Sequence changes in a nanobody modelled against a DUF1980 domain-containing protein

The target is a DUF1980 domain-containing protein from Oscillospiraceae, and the binder is a nanobody.

Target sequence: MRKTAILAAGLLLLTGCGETQDQEVHYIKTSVMYNTLTDMYQNPDDYLGKIYHMTGTLYPSTDQNGQTFYSVYVEGADGHGIGLELDYSSFEGLADYDTITVEGKLEKETGNVNGTHSEYLILRVSSLEKRESK

Starting nanobody, numbered sequentially along the chain: QVQLVESGGGLVQAGGSLRLSCAASGITISSYDMGWYRQAPGKERELVAGIFRNDGSTYYADSVKGRFTISRDNAKNTVYLQMNSLKPEDTAVYYCAAMRRRGGFSIYWGQGTQVTVSS

A model of the two together, with the target as the first chain:
């Protein structure tokens, strides 16, 4: 058998190419989104730097300076809600509480959180689509 | 286990007053932005009043400004909504909410208390 061990090195690269999966878009089904976001906040290192695709409600919030920021929001089975803040270039043409699908990379942001300087999670949105809803 | 329990709803004549209470357990209300929402039949749930956790500043919807007052008692872990000069259009189920808006966005909801204002 010739240097197929080097081609097996190519095969080893294929078997060890889990890194190509690091750029994969991770689809979060709405049915597990509440639990997934809950886990994301509790274990952020497992999620940071990955690209996520999810559908939820465009939910307005106000920061300590009176500025509006938006989250993608979902309610759990108990009726409680959870959201993930969106960093996106423009929400023009969207209304509060629209159903939206977002795709983006999970990152940390540093800022003033109600008077306390802290890190928080934010989705760097590359794609946002408004869904037909009312 | 988080629970928000509203009380103080009921039937009242137009021009009357009610005071709603929201007793919280499983959270410390001083760590959350607290709010009152309402939902009338066939309408979206709307934020009526809020109180921010850090500085205690307040928000009111235009429809209730000057008539409603939100307050909190951190020692009792309870939030209040004083509703004065009630109108038939204030008729709704009123929900207490505990919100964390940055650093882990979440909303805990109470089960609601009915307020009915008769003419």

Every structure and every ranking described here was computed by a structure prediction model; no binding was measured in an assay.

The first variant changed isoleucine 107, in CDR3, to valine. It ranked lower than the parent, so isoleucine was kept. In the parent, Ile107 lay against the target's Tyr59 and Tyr73 and shared a backbone-to-backbone hydrogen bond with the target's Gly81. The model gave no reliable placement for Val107, so its contacts cannot be read. Valine is smaller, and may have filled the space beside the two tyrosines less well.

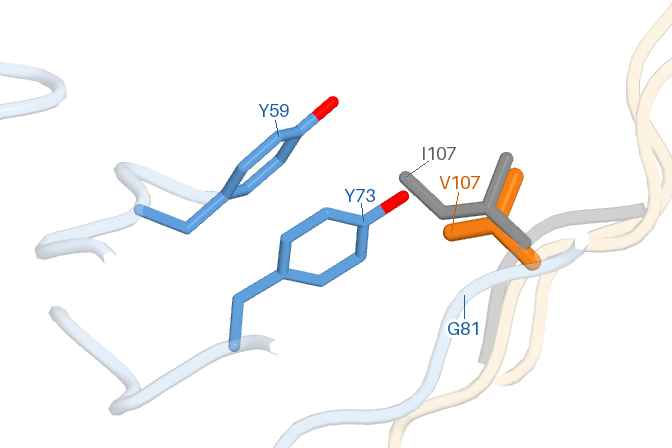
Isoleucine 107 to valine, shown with the target's Tyr59, Tyr73 and Gly81; the old side chain is gray, the new one orange and the target's residues blue. Here and below, any dashes link polar atoms that lie close in one sampled model; a bond that most other predictions lack is treated as absent in the text.

The next variant combined two swaps, aspartate 33 to glutamate in CDR1 and asparagine 54 to leucine in CDR2. It ranked level with the parent, which stayed in place. Residue 33 had no steady contact with the target in either form. The Asn54 side chain had made a hydrogen bond to the backbone of the target's Asn114, whereas Leu54 only grazed Asn114 and Thr116. The neighbouring Asp55 of the binder gained a hydrogen bond to the target's Gln64, which may have offset that loss.

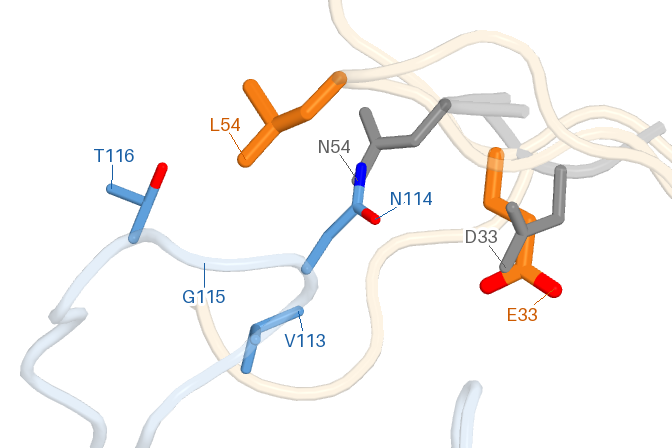
Asparagine 54 to leucine and aspartate 33 to glutamate, with the target's Val113, Asn114, Gly115 and Thr116.

Arginine 53 to leucine, in CDR2, was then tried on the same parent. The calculation treated the swap as tolerated, with no clear change in rank, and arginine was retained. Both side chains rested against the target's Asn114. Arginine's positive charge had no acidic partner on the target here, which probably explains why an uncharged side chain served about equally well.

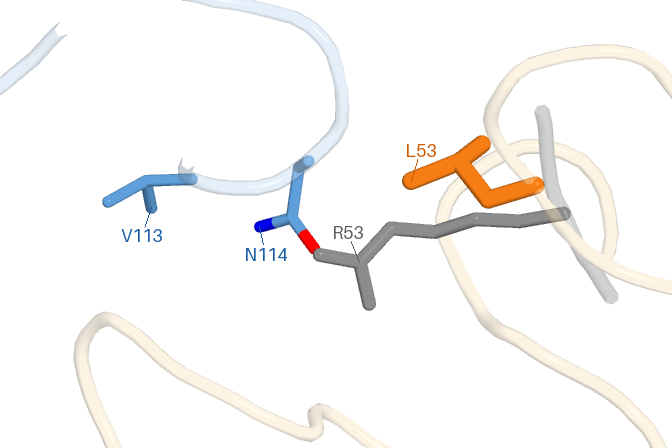
Arginine 53 to leucine, with the target's Val113 and Asn114.

Another variant replaced isoleucine 107 with glycine. The modelled interface deteriorated, and the parent was unchanged. Glycine has no side chain to set against the target's Tyr59 and Tyr73, which is a likely reason for the lower rank. Its own position was not predicted reliably, so the fate of the backbone hydrogen bond to Gly81 is unknown.

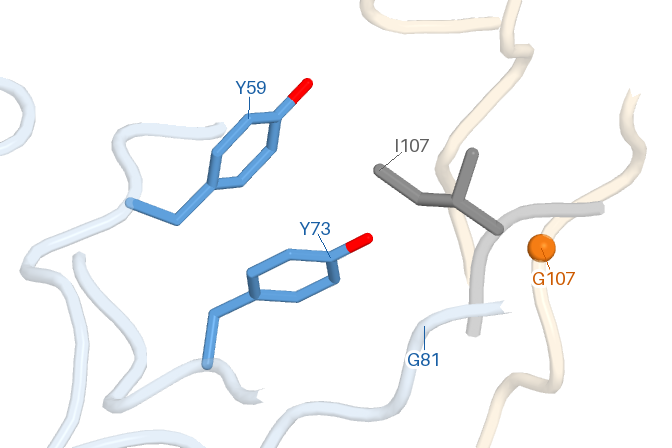
Isoleucine 107 to glycine, with the target's Tyr59, Tyr73 and Gly81.

Two CDR3 swaps were then made together: glycine 104 to phenylalanine and isoleucine 107 to leucine. The pair was disfavored by the calculation, and neither was carried forward. Gly104 had made only slight contact with the target's Tyr41, while Ile107 held its place against Tyr59 and Tyr73. Neither new side chain was placed with confidence. The contacts therefore do not explain the result, and nothing shows which swap was responsible.

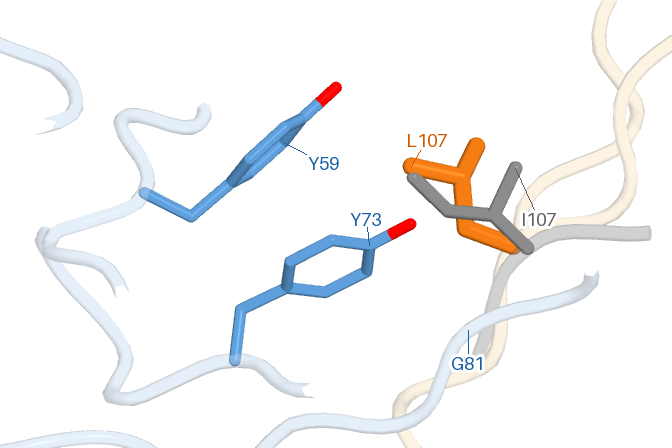
Isoleucine 107 to leucine, from the variant that also carried glycine 104 to phenylalanine, with the target's Tyr59, Tyr73 and Gly81.

The following variant paired phenylalanine 52 to tyrosine, in CDR2, with glycine 104 to glutamate, in CDR3. It ranked higher, and both swaps passed into the new parent. Phe52 had brushed the target's Thr62; Tyr52 lay against Gln64, a polar neighbour that suits tyrosine's hydroxyl group. Gly104 had scarcely met Tyr41, whereas Glu104 packed against it. Each position gained contact, but the two swaps were not separated, so the credit is shared.

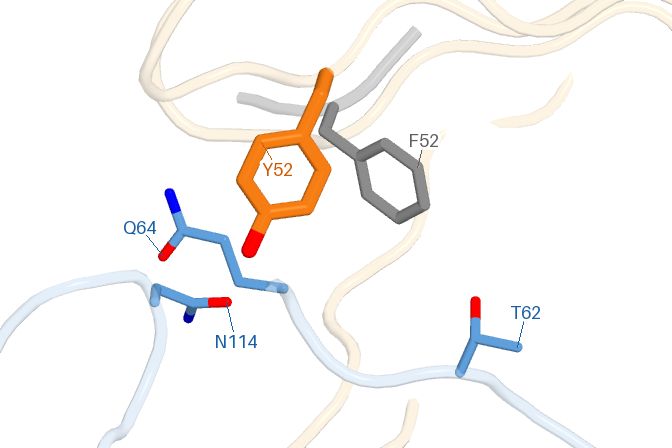
Phenylalanine 52 to tyrosine, from the variant that also carried glycine 104 to glutamate, with the target's Thr62, Gln64 and Asn114.

On this new parent, arginine 102 in CDR3 was changed to tryptophan. The swap was predicted to be severely damaging, and arginine stayed. Arg102 had formed salt bridges with the target's Asp63 and Glu85 and had packed on Phe69 and Tyr120. Tryptophan is aromatic but uncharged, so it could not replace the salt bridges, and this probably contributed to the large drop. The model offered no dependable placement for Trp102.

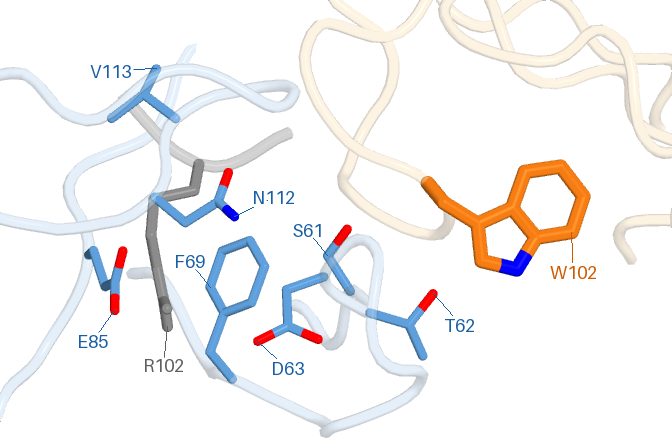
Arginine 102 to tryptophan, with the variant laid onto the earlier design's pose, and the target's Ser61, Thr62, Asp63, Phe69, Glu85, Asn112 and Val113.

Serine 106 to arginine, in CDR3, came next. The swap was predicted to be advantageous, and Arg106 joined the parent. Ser106 had only skimmed the target's Gly81 and Ile82. The longer arginine formed a hydrogen bond to Tyr34 and packed on Ile82, so its extra length and polarity plausibly account for the gain. Elsewhere, the backbone of the binder's Val2 acquired a hydrogen bond to the target's His80.

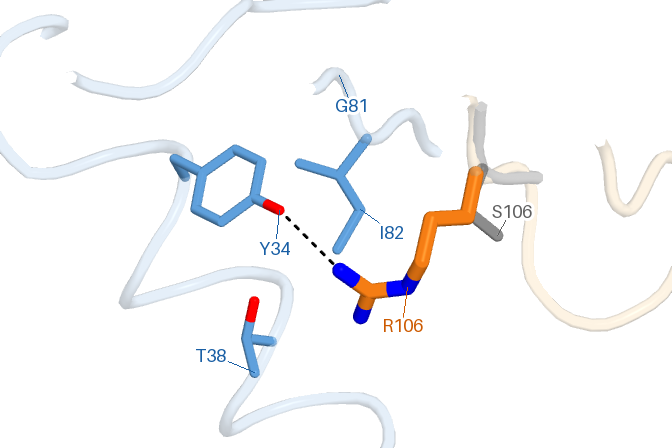
Serine 106 to arginine, with the target's Tyr34, Thr38, Gly81 and Ile82.

Glycine 103, also in CDR3, was then changed to proline. This variant ranked higher, and Pro103 was carried forward. The residue's own contacts hardly explain why: glycine had lightly touched the target's Tyr41, Val113, Tyr120 and Leu121, and proline lightly touched Tyr41, Glu119, Tyr120 and Leu121. Around it, Tyr52 packed on Asp63 and Gln64, and Arg101 packed on Phe69. Against those gains, Asn54 lost its hydrogen bond to the backbone of Asn114, Arg101 lost one to the backbone of Thr62, and Arg102 lost its salt bridge with Asp63. The reason for the improvement remains open.

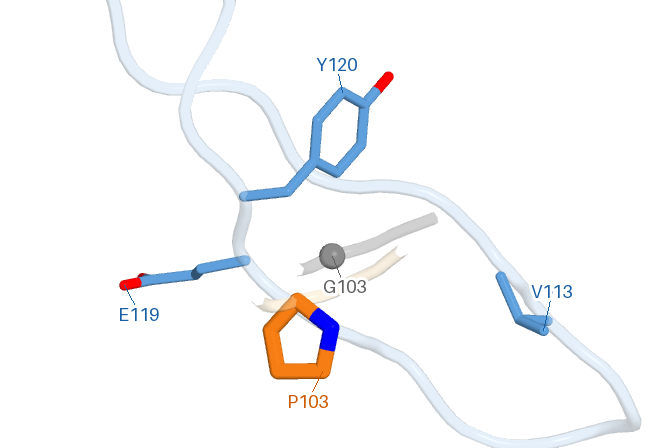
Glycine 103 to proline, with the target's Val113, Glu119 and Tyr120.

The next variant joined asparagine 54 to serine, in CDR2, with arginine 102 to proline, in CDR3. It ranked far lower, and the parent stood. Ser54 kept the hydrogen bond to the target's Gln64 that Asn54 had made, and added one to the backbone of Asn114. At position 102, the salt bridge with Glu85 and the hydrogen bond to Tyr120 disappeared, and Pro102 packed instead on Val113 and Ser118. The binder's Phe105 also moved off Tyr73, and Arg106 off Ile82. The lost charge pairing is a plausible cause, though this pair alone cannot assign the blame.

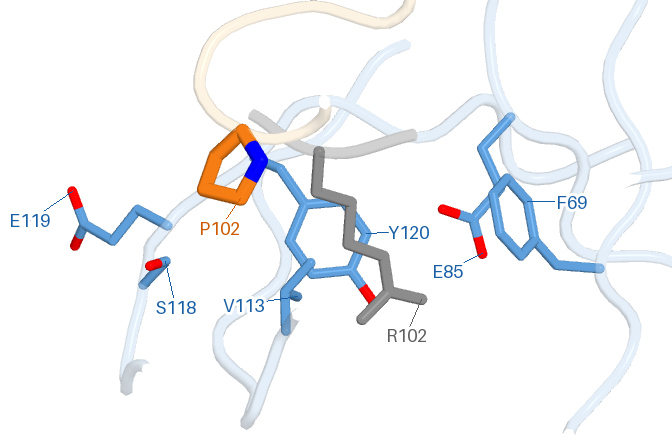
Arginine 102 to proline, from the variant that also carried asparagine 54 to serine, with the target's Phe69, Glu85, Val113, Ser118, Glu119 and Tyr120.

Arginine 106 was changed to glycine in the variant that followed. The modelled interface deteriorated sharply, and Arg106 was kept. In the parent this side chain made a hydrogen bond to the target's Tyr34 and packed on Ile82. Glycine has no side chain to do either, which fits the size of the fall, although the model did not place Gly106 reliably.

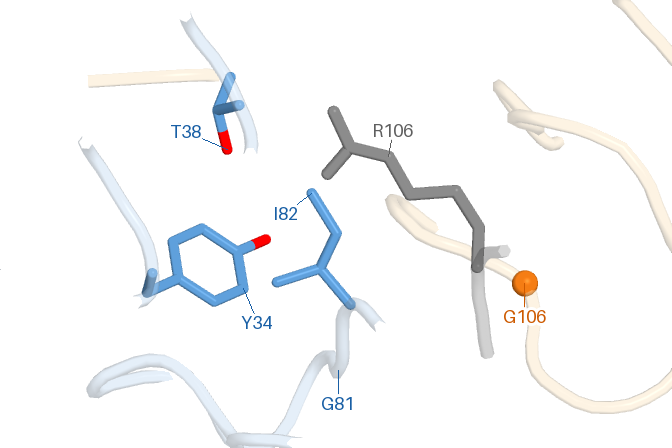
Arginine 106 to glycine, with the target's Tyr34, Thr38, Gly81 and Ile82.

Two swaps were then combined in CDR3, glutamate 104 to leucine and arginine 106 to isoleucine. Together they were strongly disfavored by the calculation, and the parent did not change. Leu104 still packed on the target's Tyr41, as Glu104 had. Ile106 merely brushed Tyr34, Gly81 and Ile82, and without a polar side chain it could not keep the hydrogen bond to Tyr34. Asn54 also lost its hydrogen bond to Gln64, and Arg101 its salt bridge with Glu85. The contacts point towards position 106, but the swaps were not tested apart.

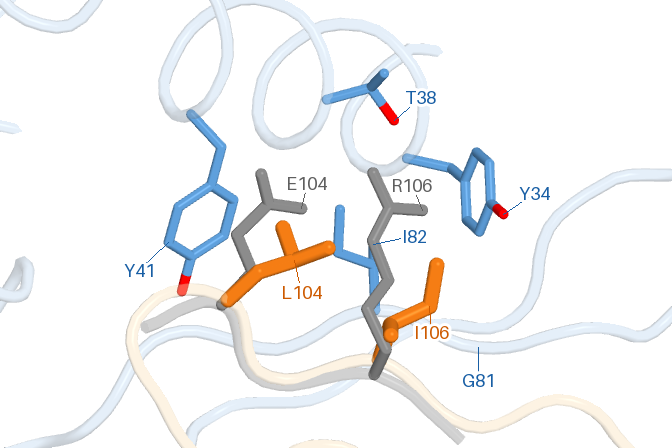
Arginine 106 to isoleucine and glutamate 104 to leucine, with the target's Tyr34, Thr38, Tyr41, Gly81 and Ile82.

Phenylalanine 105, in CDR3, was replaced by serine. The variant ranked lower, and phenylalanine remained. Phe105 had packed on the target's Tyr59, Ser71, Tyr73 and Gly83, with a backbone-to-backbone hydrogen bond to Gly83. Ser105 preserved that bond, and its backbone gained another to Tyr41, but its side chain was too small to cover the two tyrosines. The loss of aromatic surface probably outweighed the added hydrogen bond.

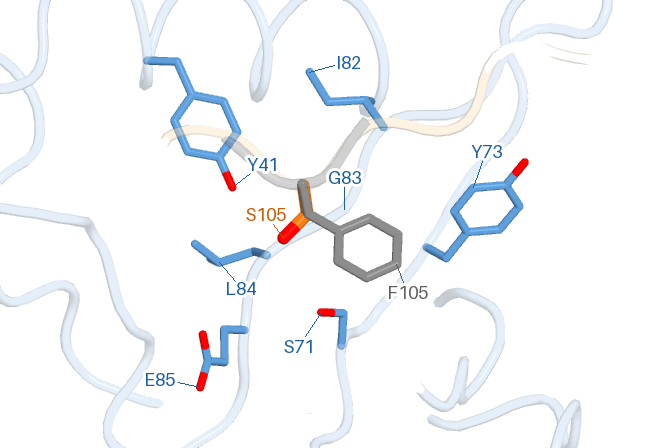
Phenylalanine 105 to serine, with the target's Tyr41, Ser71, Tyr73, Ile82, Gly83, Leu84 and Glu85.

Arginine 101 to glutamate, again in CDR3, was the next swap. It was predicted to be damaging, and Arg101 was retained. Arg101 had packed on the target's Phe69 and formed a salt bridge with Glu85. Glu101 still packed on Phe69 and also reached Ser61, while the binder's Arg53 gained a hydrogen bond to Asn114. Reversing the charge removed the salt bridge and set one acid near another, a likely reason for the decline.

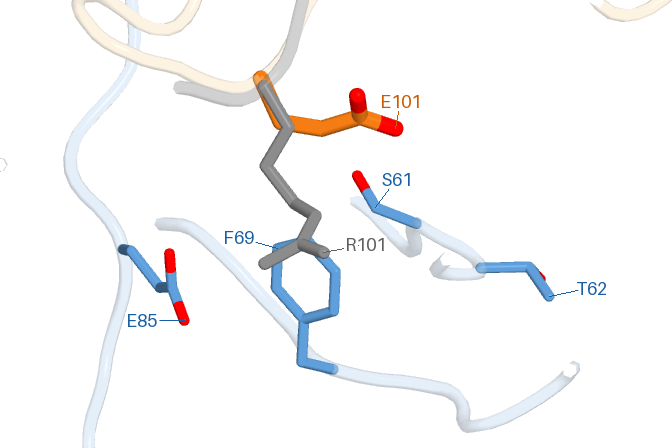
Arginine 101 to glutamate, with the target's Ser61, Thr62, Phe69 and Glu85.

Isoleucine 107 was next changed to methionine. The variant ranked about even with the parent, and isoleucine was kept. Met107 packed on the target's Tyr59 and Tyr73 as isoleucine had, added contact with Gly81, and maintained the backbone-to-backbone hydrogen bond there. Methionine is also sizeable and largely nonpolar, which may be why it was tolerated.

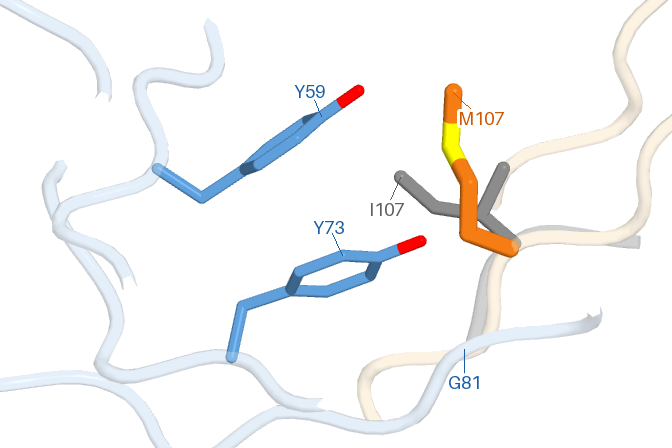
Isoleucine 107 to methionine, with the target's Tyr59, Tyr73 and Gly81.

Arginine 102 to proline was then tested as a single swap. It ranked far lower than the parent, which was left as it was. Pro102 again sat against the target's Val113 and Ser118, without arginine's salt bridge to Glu85 or hydrogen bond to Tyr120. Asn54 lost its hydrogen bond to Gln64, and Phe105 its packing on Tyr73. New contacts from the binder's Glu44 and Arg45 to Tyr97, and from Ser57 to Gln64, did not compensate. Losing Arg102 was thus enough for a large predicted drop without any change at position 54.

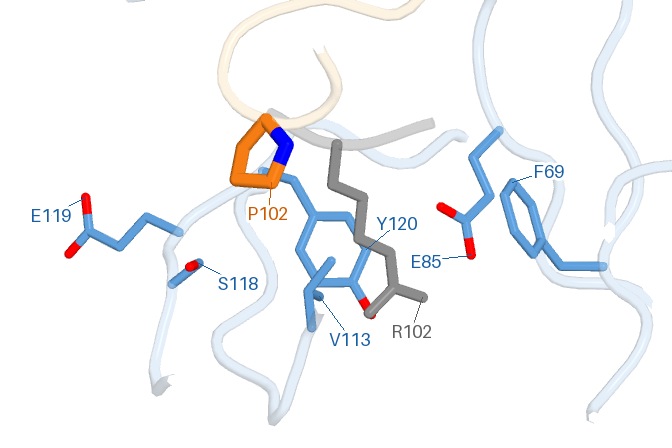
Arginine 102 to proline as a single swap, with the target's Phe69, Glu85, Val113, Ser118, Glu119 and Tyr120.

Proline 103 was changed to tyrosine on the same parent. The calculation placed this variant far below it, and proline stayed. Tyr103 grazed the same target residues as Pro103: Tyr41, Glu119, Tyr120 and Leu121. The differences lay nearby, where Asn54 lost its hydrogen bond to Gln64, Arg101 its salt bridge with Glu85, and Arg106 its packing on Ile82. The bulkier tyrosine may have displaced these neighbours.

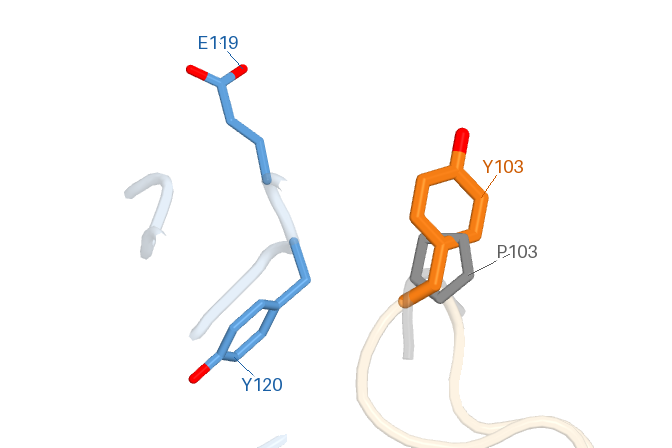
Proline 103 to tyrosine, with the target's Glu119 and Tyr120.

The best design overall was therefore the parent carrying Tyr52, Pro103, Glu104 and Arg106. It ranked far above the starting nanobody, with a confidently predicted interface.

Final nanobody: QVQLVESGGGLVQAGGSLRLSCAASGITISSYDMGWYRQAPGKERELVAGIYRNDGSTYYADSVKGRFTISRDNAKNTVYLQMNSLKPEDTAVYYCAAMRRRPEFRIYWGQGTQVTVSS

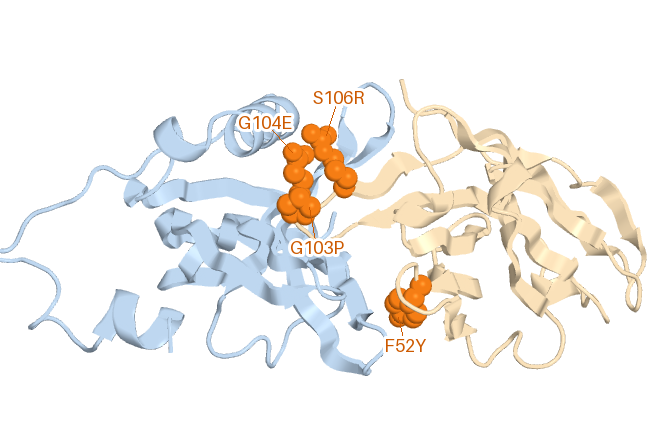
The whole final complex, with the target in pale blue, the binder in pale orange, and the side chains that differ from the start as orange spheres.

Taken together, the predictions favor a binder whose CDR3 carries most of the interface. The target's Glu85 calls for positive charge, supplied by Arg101 and Arg102. Glutamate at 101 was disfavored, and both tryptophan and proline at 102 were strongly so. Position 106 favors a long, polar side chain that can reach Tyr34 and Ile82: arginine outranked serine, and glycine was much worse. Isoleucine there also fared badly, though alongside a change at 104.

The target's Tyr59 and Tyr73 favor sizeable, largely nonpolar partners. Phenylalanine at 105 was preferred to serine. At 107, isoleucine and methionine were about equal, while valine and glycine ranked lower; leucine was tried only with another swap, so its case is unsettled. Position 103 favors proline over both glycine and tyrosine, for reasons the contacts do not settle.

Tyrosine at 52 and glutamate at 104 improved the prediction as a pair, and their separate worth is unknown. The CDR2 edge near Asn114 looks more forgiving, since leucine was tolerated at 53, and also at 54 when paired with a change at 33. Above all, the predictions advise against removing the arginines at 102 and 106, reversing the charge at 101, or trimming the side chains that cover the two tyrosines.